The target is a PHP domain-containing protein from Eubacteriales, possibly a single domain of it.

Target sequence: MRPVFYDLHIHSCLSPCGDQDMTPNNIVNMALLKELELIALTDHNSCKNCPAIMKAAAGTGLVVLPGMELTTAEEAHIVCLFPALENALAFDTFVHDRLAPVKNVPDIFGEQLILDENDDPVGYEDLLLVNATLIGVDEAPAAVAQFGGLCFPAHIDRPSNSILSNLGFIPPECGFQTLEVARPDAFFADGAHSGLWEGYTIVTSSDAHDLGNISERVCCIHLETIDYTGLAARLL

Starting minibinder sequence: SLKNEIFLFFYNRLMSLVKKLNPKQQKDLYDLYNRAVDILEKKEDYTKEEVKKIMKEYEEEVEKIVKKQ

The predicted pose of the binder on its target:
Amino acid sequence: MRPVFYDLHIHSCLSPCGDQDMTPNNIVNMALLKELELIALTDHNSCKNCPAIMKAAAGTGLVVLPGMELTTAEEAHIVCLFPALENALAFDTFVHDRLAPVKNVPDIFGEQLILDENDDPVGYEDLLLVNATLIGVDEAPAAVAQFGGLCFPAHIDRPSNSILSNLGFIPPECGFQTLEVARPDAFFADGAHSGLWEGYTIVTSSDAHDLGNISERVCCIHLETIDYTGLAARLL
Amino acid sequence: SLKNEIFLFFYNRLMSLVKKLNPKQQKDLYDLYNRAVDILEKKEDYTKEEVKKIMKEYEEEVEKIVKKQ
């Protein structure tokens, strides 16, 4: 095992409110400039830019995992990561069938651009991706596992769209082994939180919607291998 | 813009009501929203009089759907 520097929570220009410059190549190049070794693309309720970013990263030495930031029926965010593109794209279809059939309005919510590996537009997601899916928090871990993936509650320390803010607790029956905390120093310095998270693996990632917010080389996790298998051995 | 004000009116009415409706009403409301968005996209500029008329007509269609309990 060795320390691996990572960012497991990044949005592309596909996500609502994602910067137009959050393209597959720009994300890869920024992650390389920041000397990260492992990232994941986790757009809101979609994996559709994962093909492009994984191709853009090929041969660069950067490992990119395909994923999604799922919005549950309770409006909590769950980061989902998959071992391969085909797993993520199957999960994408499962989630897409459970989106509210609400058309996007690009002038308000952004274009929701789908790009190829050269950052050329090939389409856009016509359904608005910001909305809650029909997938409940209690269902999400089993569904993600069925597609070969892993998941963890996103940014539990945020006042909105977190499992804590929306449910008031982390249901033990969900079986989460990992939690994302956006600001762990502040979160755990609060006496109300210091002992509540014993037994969880804690990850910190950027939730970046623009290139500057992609993590600096500061968060690391010890992995046997720099891939889904090595990550899952630590997070599950 | 006045066009974006219409879009937000459509979206906010949809989101305020959809969870309170039965599945048939939900489908009808989604269909209304999506048709209205498609129509609105075909024109670039709107006057304040047009905005008021569009919002009123949309609300009348919403009320028809809600009353079909």

All structures and binding effects described here are computed predictions, not experimental measurements.

The first design made the change Y33F in the binder's second helix, where Tyr33 lay against the target's Val102 and Lys103 and hydrogen-bonded to the Lys103 backbone. The change was predicted to destabilize the complex severely. Phe33 kept only the Val102 contact, while the binder's Val37 and Asp38 lost their packing against target Val105 and Lys103, respectively. Phenylalanine is tyrosine without the hydroxyl, so that hydrogen bond probably helped hold the helix against the target loop.

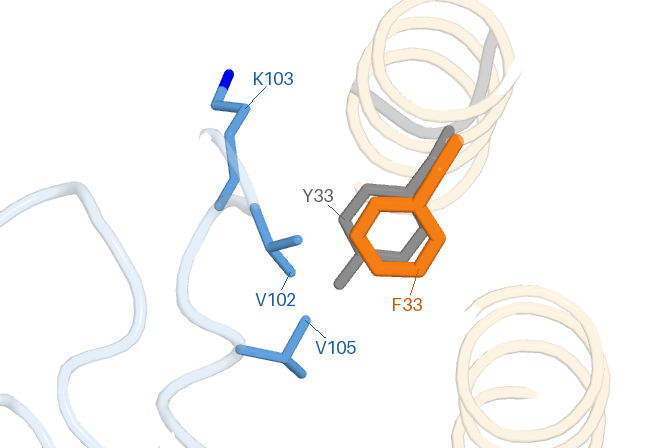
Y33F beside target Val102, Lys103 and Val105, with the old side chain in gray, the new one in orange and target residues in blue. In every panel, a dashed line is a polar contact in that particular model; some don't hold up in repeat predictions, and the text doesn't count them.

Y30E+Y33F paired the same substitution with a change at binder Tyr30, whose ring covered the target's Ala100, Pro101 and Val102. Again the prediction was a much less stable complex. No reliable binding arrangement emerged. A charged glutamate would seem a poor cover for that nonpolar stretch, but Y33F had been very damaging alone, so the cost of Y30E could not be separated out.

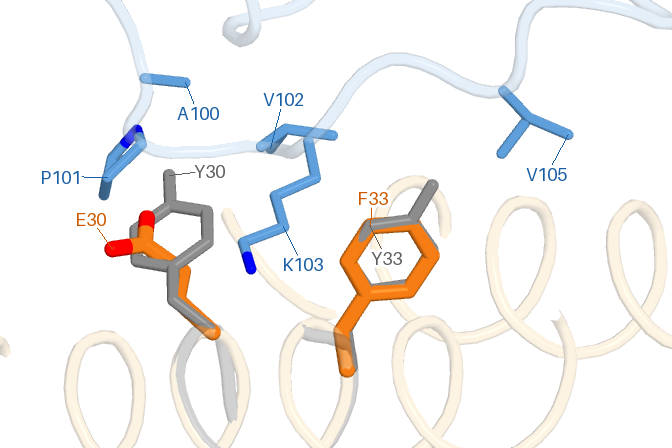
Y30E+Y33F laid onto the earlier design's pose, with target Ala100, Pro101, Val102, Lys103 and Val105.

L40V shortened a residue in the binder's second helix that had no consistent contact with the target. This was predicted to stabilize the complex, and the variant became the working design. Val40 made no lasting contact either, so the interface did not explain the gain. An effect on how the binder's own helices fit together was one possibility.

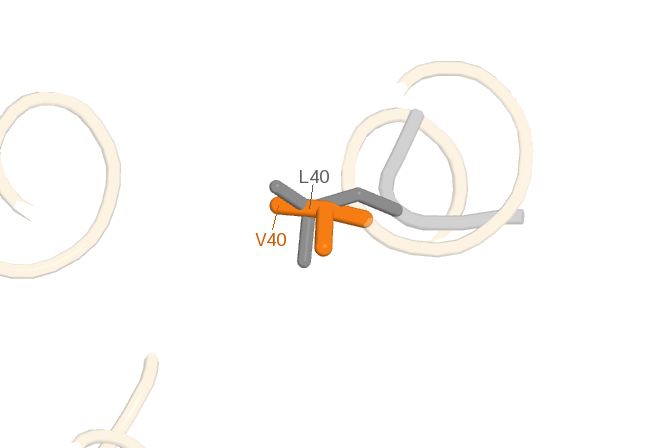
L40V, with no target residue near enough to be drawn.

Next came E41M, at a binder glutamate that only grazed target Val105 and Pro106. Predicted stability stayed about the same, and the change was not kept. Met41 did settle against Val105, a reasonable partner for a nonpolar side chain, but extra contact at this edge apparently added little.

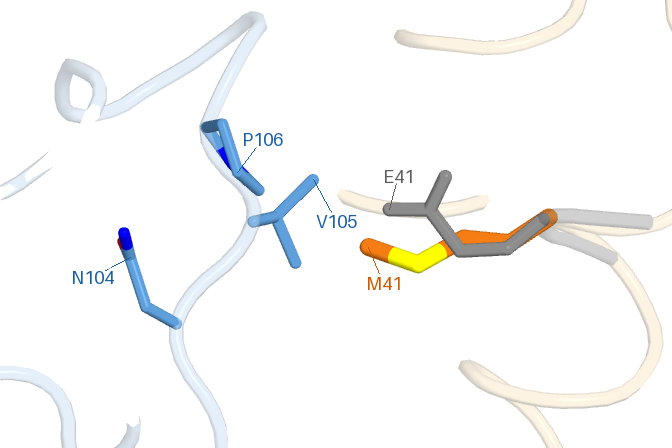
E41M near target Asn104, Val105 and Pro106.

F7M+D38W altered the binder's first and second helices together. Phe7 had rested on target Val105 and Ile108, while Asp38 lay against target Lys103 and formed a salt bridge with it. The pair was predicted to destabilize the complex greatly. The binder could no longer be placed with confidence. Giving up a rigid ring on a hydrophobic patch could have been responsible, as could replacing the lysine's charge partner with a bulky tryptophan.

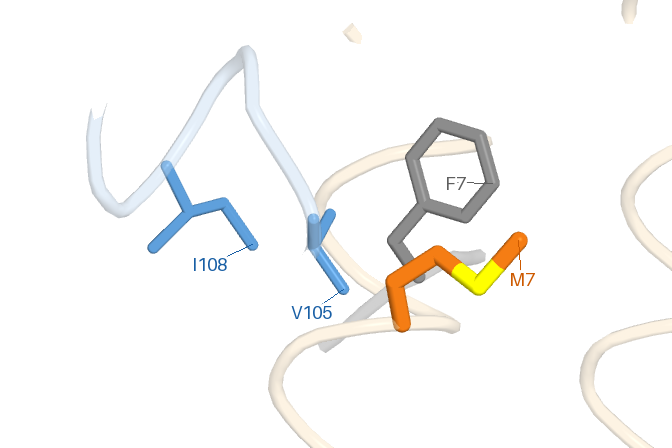
The F7M change, with target Val105 and Ile108.

With L8I, a first-helix leucine touching target Ile108 was exchanged for its isomer. The modelled complex was neither stabilized nor destabilized appreciably, so Leu8 stayed. Ile8 still reached Ile108, and binder Asn4 now did too, while binder Phe7 slipped off Ile108 and Tyr11 off target Val102. Either branched hydrocarbon seemed adequate here, with small rearrangements roughly cancelling.

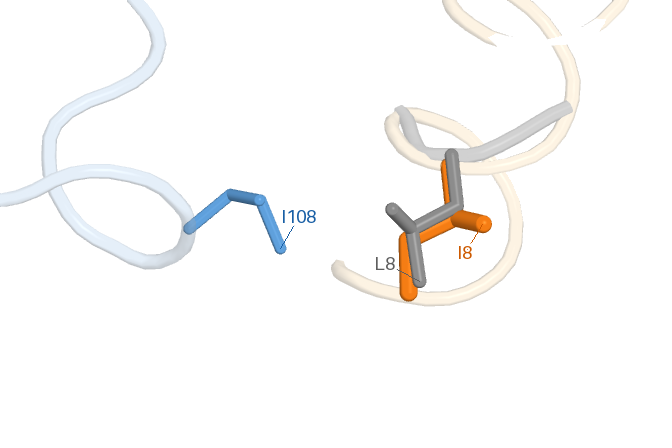
L8I next to target Ile108.

In N4M+K19V, the binder gave up Asn4, which brushed target Asp107 and Ile108, and Lys19, which formed a salt bridge with target Glu75. Together the changes were predicted to destabilize the complex. Met4 leaned on Asp107, but Val19 had no stable partner. The binder's Glu41 also came close to the like-charged Asp107, and its Tyr11 lost contact with Val102. The missing salt bridge was a plausible cause, although neither change was tested alone.

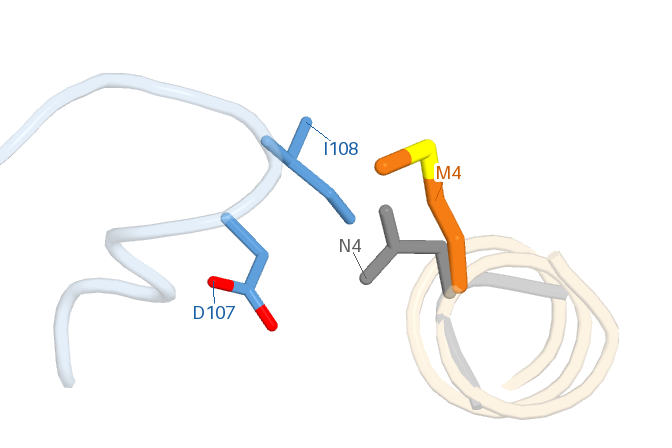
The N4M change beside target Asp107 and Ile108.

Y11L+D38Y replaced the binder's Asp38, the partner of target Lys103, along with Tyr11, which nestled against target Val102, Phe109 and Leu128 and hydrogen-bonded to Asn131. A large destabilization was predicted. Leu11 held on to Phe109 and Leu128 but lost Val102 and the hydrogen bond, and Tyr38 made no sustained contact. Binder Met15 picked up Asn131, while Phe7 left Ile108 and Val37 left Val105. Both changes removed a polar interaction that probably helped position a helix, so either or both could have been to blame.

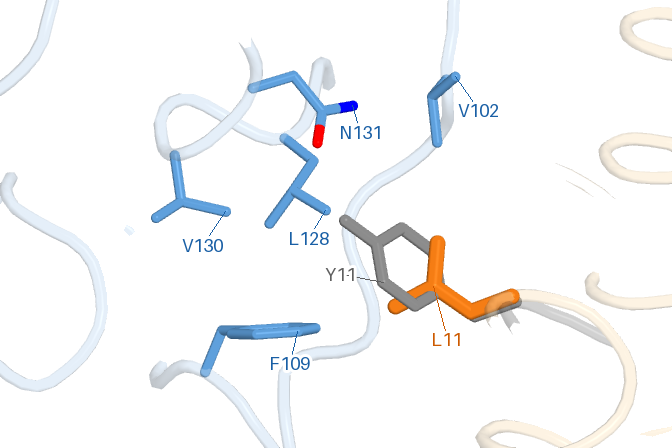
The Y11L change among target Val102, Phe109, Leu128, Val130 and Asn131.

Y33R returned to the binder tyrosine that touched Val102 and Lys103 and bonded to the latter's backbone. It left the predicted stability essentially unchanged, and the working design kept Tyr33. Arg33 lost the ring's packing yet preserved the backbone hydrogen bond, and binder Asn4 gained contact with Ile108. Set beside Y33F, this suggested that a side chain able to reach the backbone and donate a hydrogen bond mattered more here than an aromatic ring.

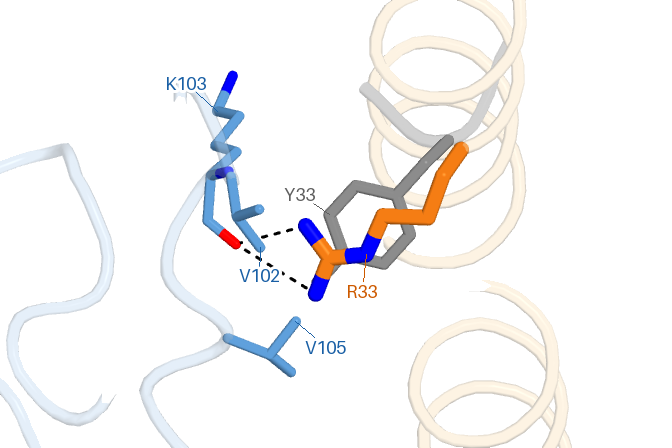
Y33R with target Val102, Lys103 and Val105.

A36S+K48E changed residues in the binder's second and third helices, neither of which had a regular contact with the target. The combination was predicted to stabilize the complex and joined L40V in the working design. Ser36 and Glu48 likewise stayed off the target, and the only new contact was between binder Asn4 and target Ile108. That contact had also appeared with L8I and Y33R without any net benefit, so it hardly explained the result. The effect may have been indirect, through the binder's shape or charge, and could not be assigned to either change.

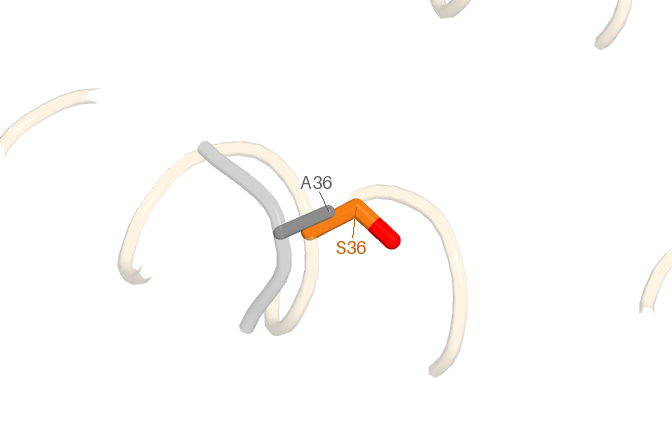
The A36S change, with no target residue close enough to show.

N34S shortened binder Asn34, which hydrogen-bonded to the backbone of target Pro101 and Lys103. The prediction was a destabilized complex. Ser34 only skimmed those residues. An asparagine amide can donate and accept hydrogen bonds at once, which suits an exposed loop backbone, and serine was probably too short to do the same job.

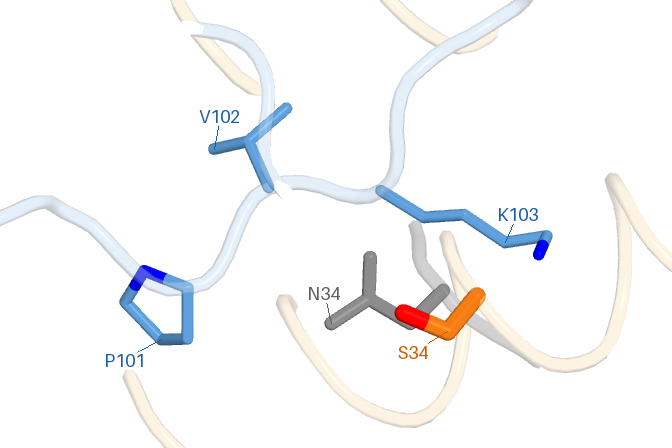
N34S facing target Pro101, Val102 and Lys103.

L14M was made in the binder's first helix, where Leu14 pressed against target Val102. It made no real difference to the predicted stability and was not carried forward. Met14 maintained the Val102 contact, although binder Asp38 lost its packing against Lys103. Being nonpolar, flexible and close to leucine in size, methionine could presumably fill the same space.

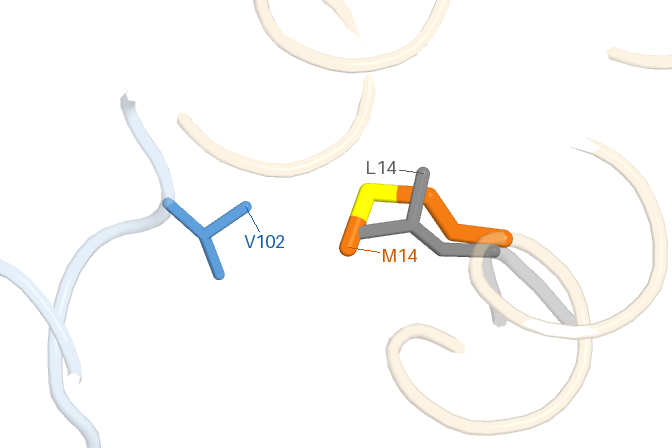
L14M against target Val102.

L14F+E41M combined another replacement of that Val102-facing leucine with a change at binder Glu41, which now only just reached target Pro106. These changes were predicted to destabilize the complex sharply. No dependable docked structure was obtained. Since E41M had been neutral in an earlier background, suspicion fell mainly on Phe14, whose rigid ring may not have fitted, though it was not tried alone.

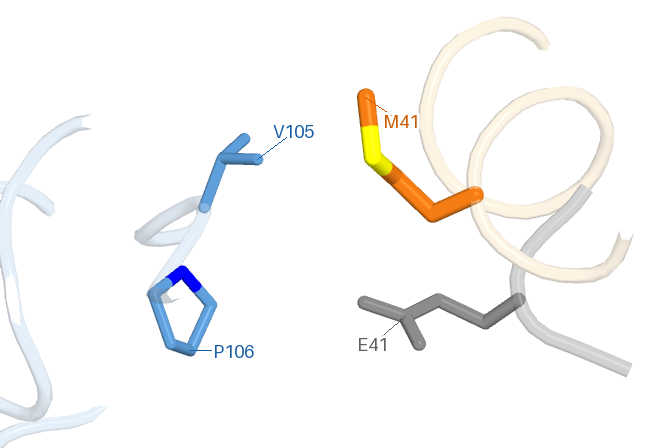
The E41M change near target Val105 and Pro106.

Y11V+Y33W exchanged two binder tyrosines. Tyr11 had contacted target Val102, Phe109, Leu128 and Asn131, and Tyr33 had engaged Val102 and Lys103. The complex was predicted to be far less stable. Trp33 retained Val102 and the hydrogen bond to the Lys103 backbone, and it also reached Val105. Val11, however, touched only Phe109, and binder Leu14 lost Val102, while Lys19 added packing against Glu75. The shrunken side chain at position 11 was the likelier cause, consistent with Y11L+D38Y, but a cost from the larger tryptophan could not be excluded.

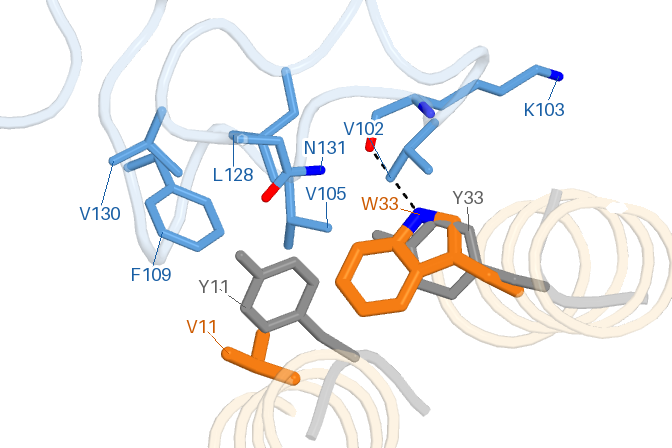
Y11V+Y33W with target Val102, Lys103, Val105, Phe109, Leu128, Val130 and Asn131.

L14A cut the binder leucine resting on Val102 down to a methyl group. On its own, this was predicted to destabilize the complex heavily. The binder's position on the target became uncertain. Alanine probably left a gap beside Val102, which together with the methionine and phenylalanine results pointed to a need for a medium-sized nonpolar side chain.

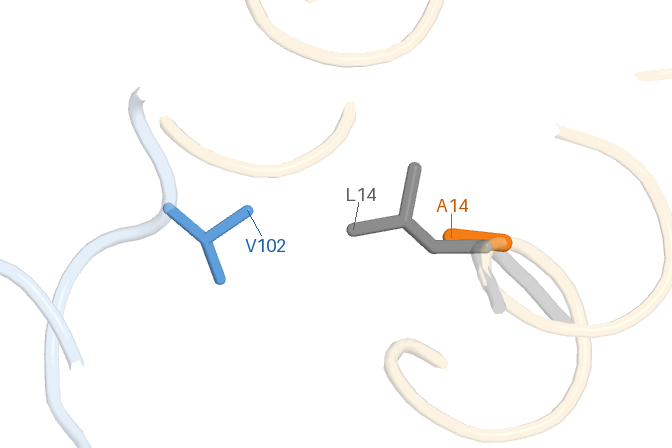
L14A laid onto the earlier design's pose, with target Val102.

The best design overall carried A36S+L40V+K48E. It was predicted to form a much more stable complex than the starting minibinder, with a confidently modelled interface, even though none of its changed residues steadily touched the target.

Final sequence: SLKNEIFLFFYNRLMSLVKKLNPKQQKDLYDLYNRSVDIVEKKEDYTEEEVKKIMKEYEEEVEKIVKKQ

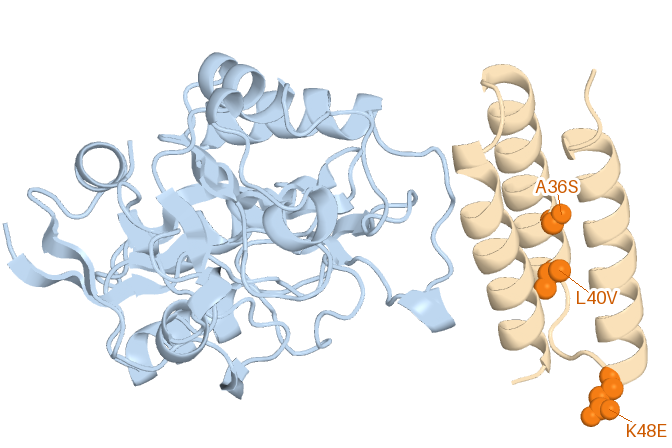
The whole final complex, with the target in pale blue, the binder in pale orange and the side chains that differ from the start as orange spheres.

The predictions favor a binder that covers the target's nonpolar residues from Ala100 to Phe109 while hydrogen-bonding to the exposed backbone there. The clearest preferences are for a long hydrogen-bond donor at binder position 33 (tyrosine or arginine), asparagine at 34 to bond with Pro101 and Lys103, and leucine or methionine at 14 against Val102. Position 8 accepts leucine or isoleucine against Ile108.

On the less direct evidence of paired changes, the predictions also favor keeping binder Tyr11 against Phe109, Leu128 and Asn131, Phe7 on Val105 and Ile108, and the salt bridges from Asp38 to Lys103 and from Lys19 to Glu75. Binder Tyr30 and Val37 complete the nonpolar cover, though neither was tested alone. The changes to avoid are removing the donor at 33, shortening 34 or 14, and probably shrinking 11 or putting a ring at 14. With those contacts intact, the predicted gains came from positions that did not touch the target.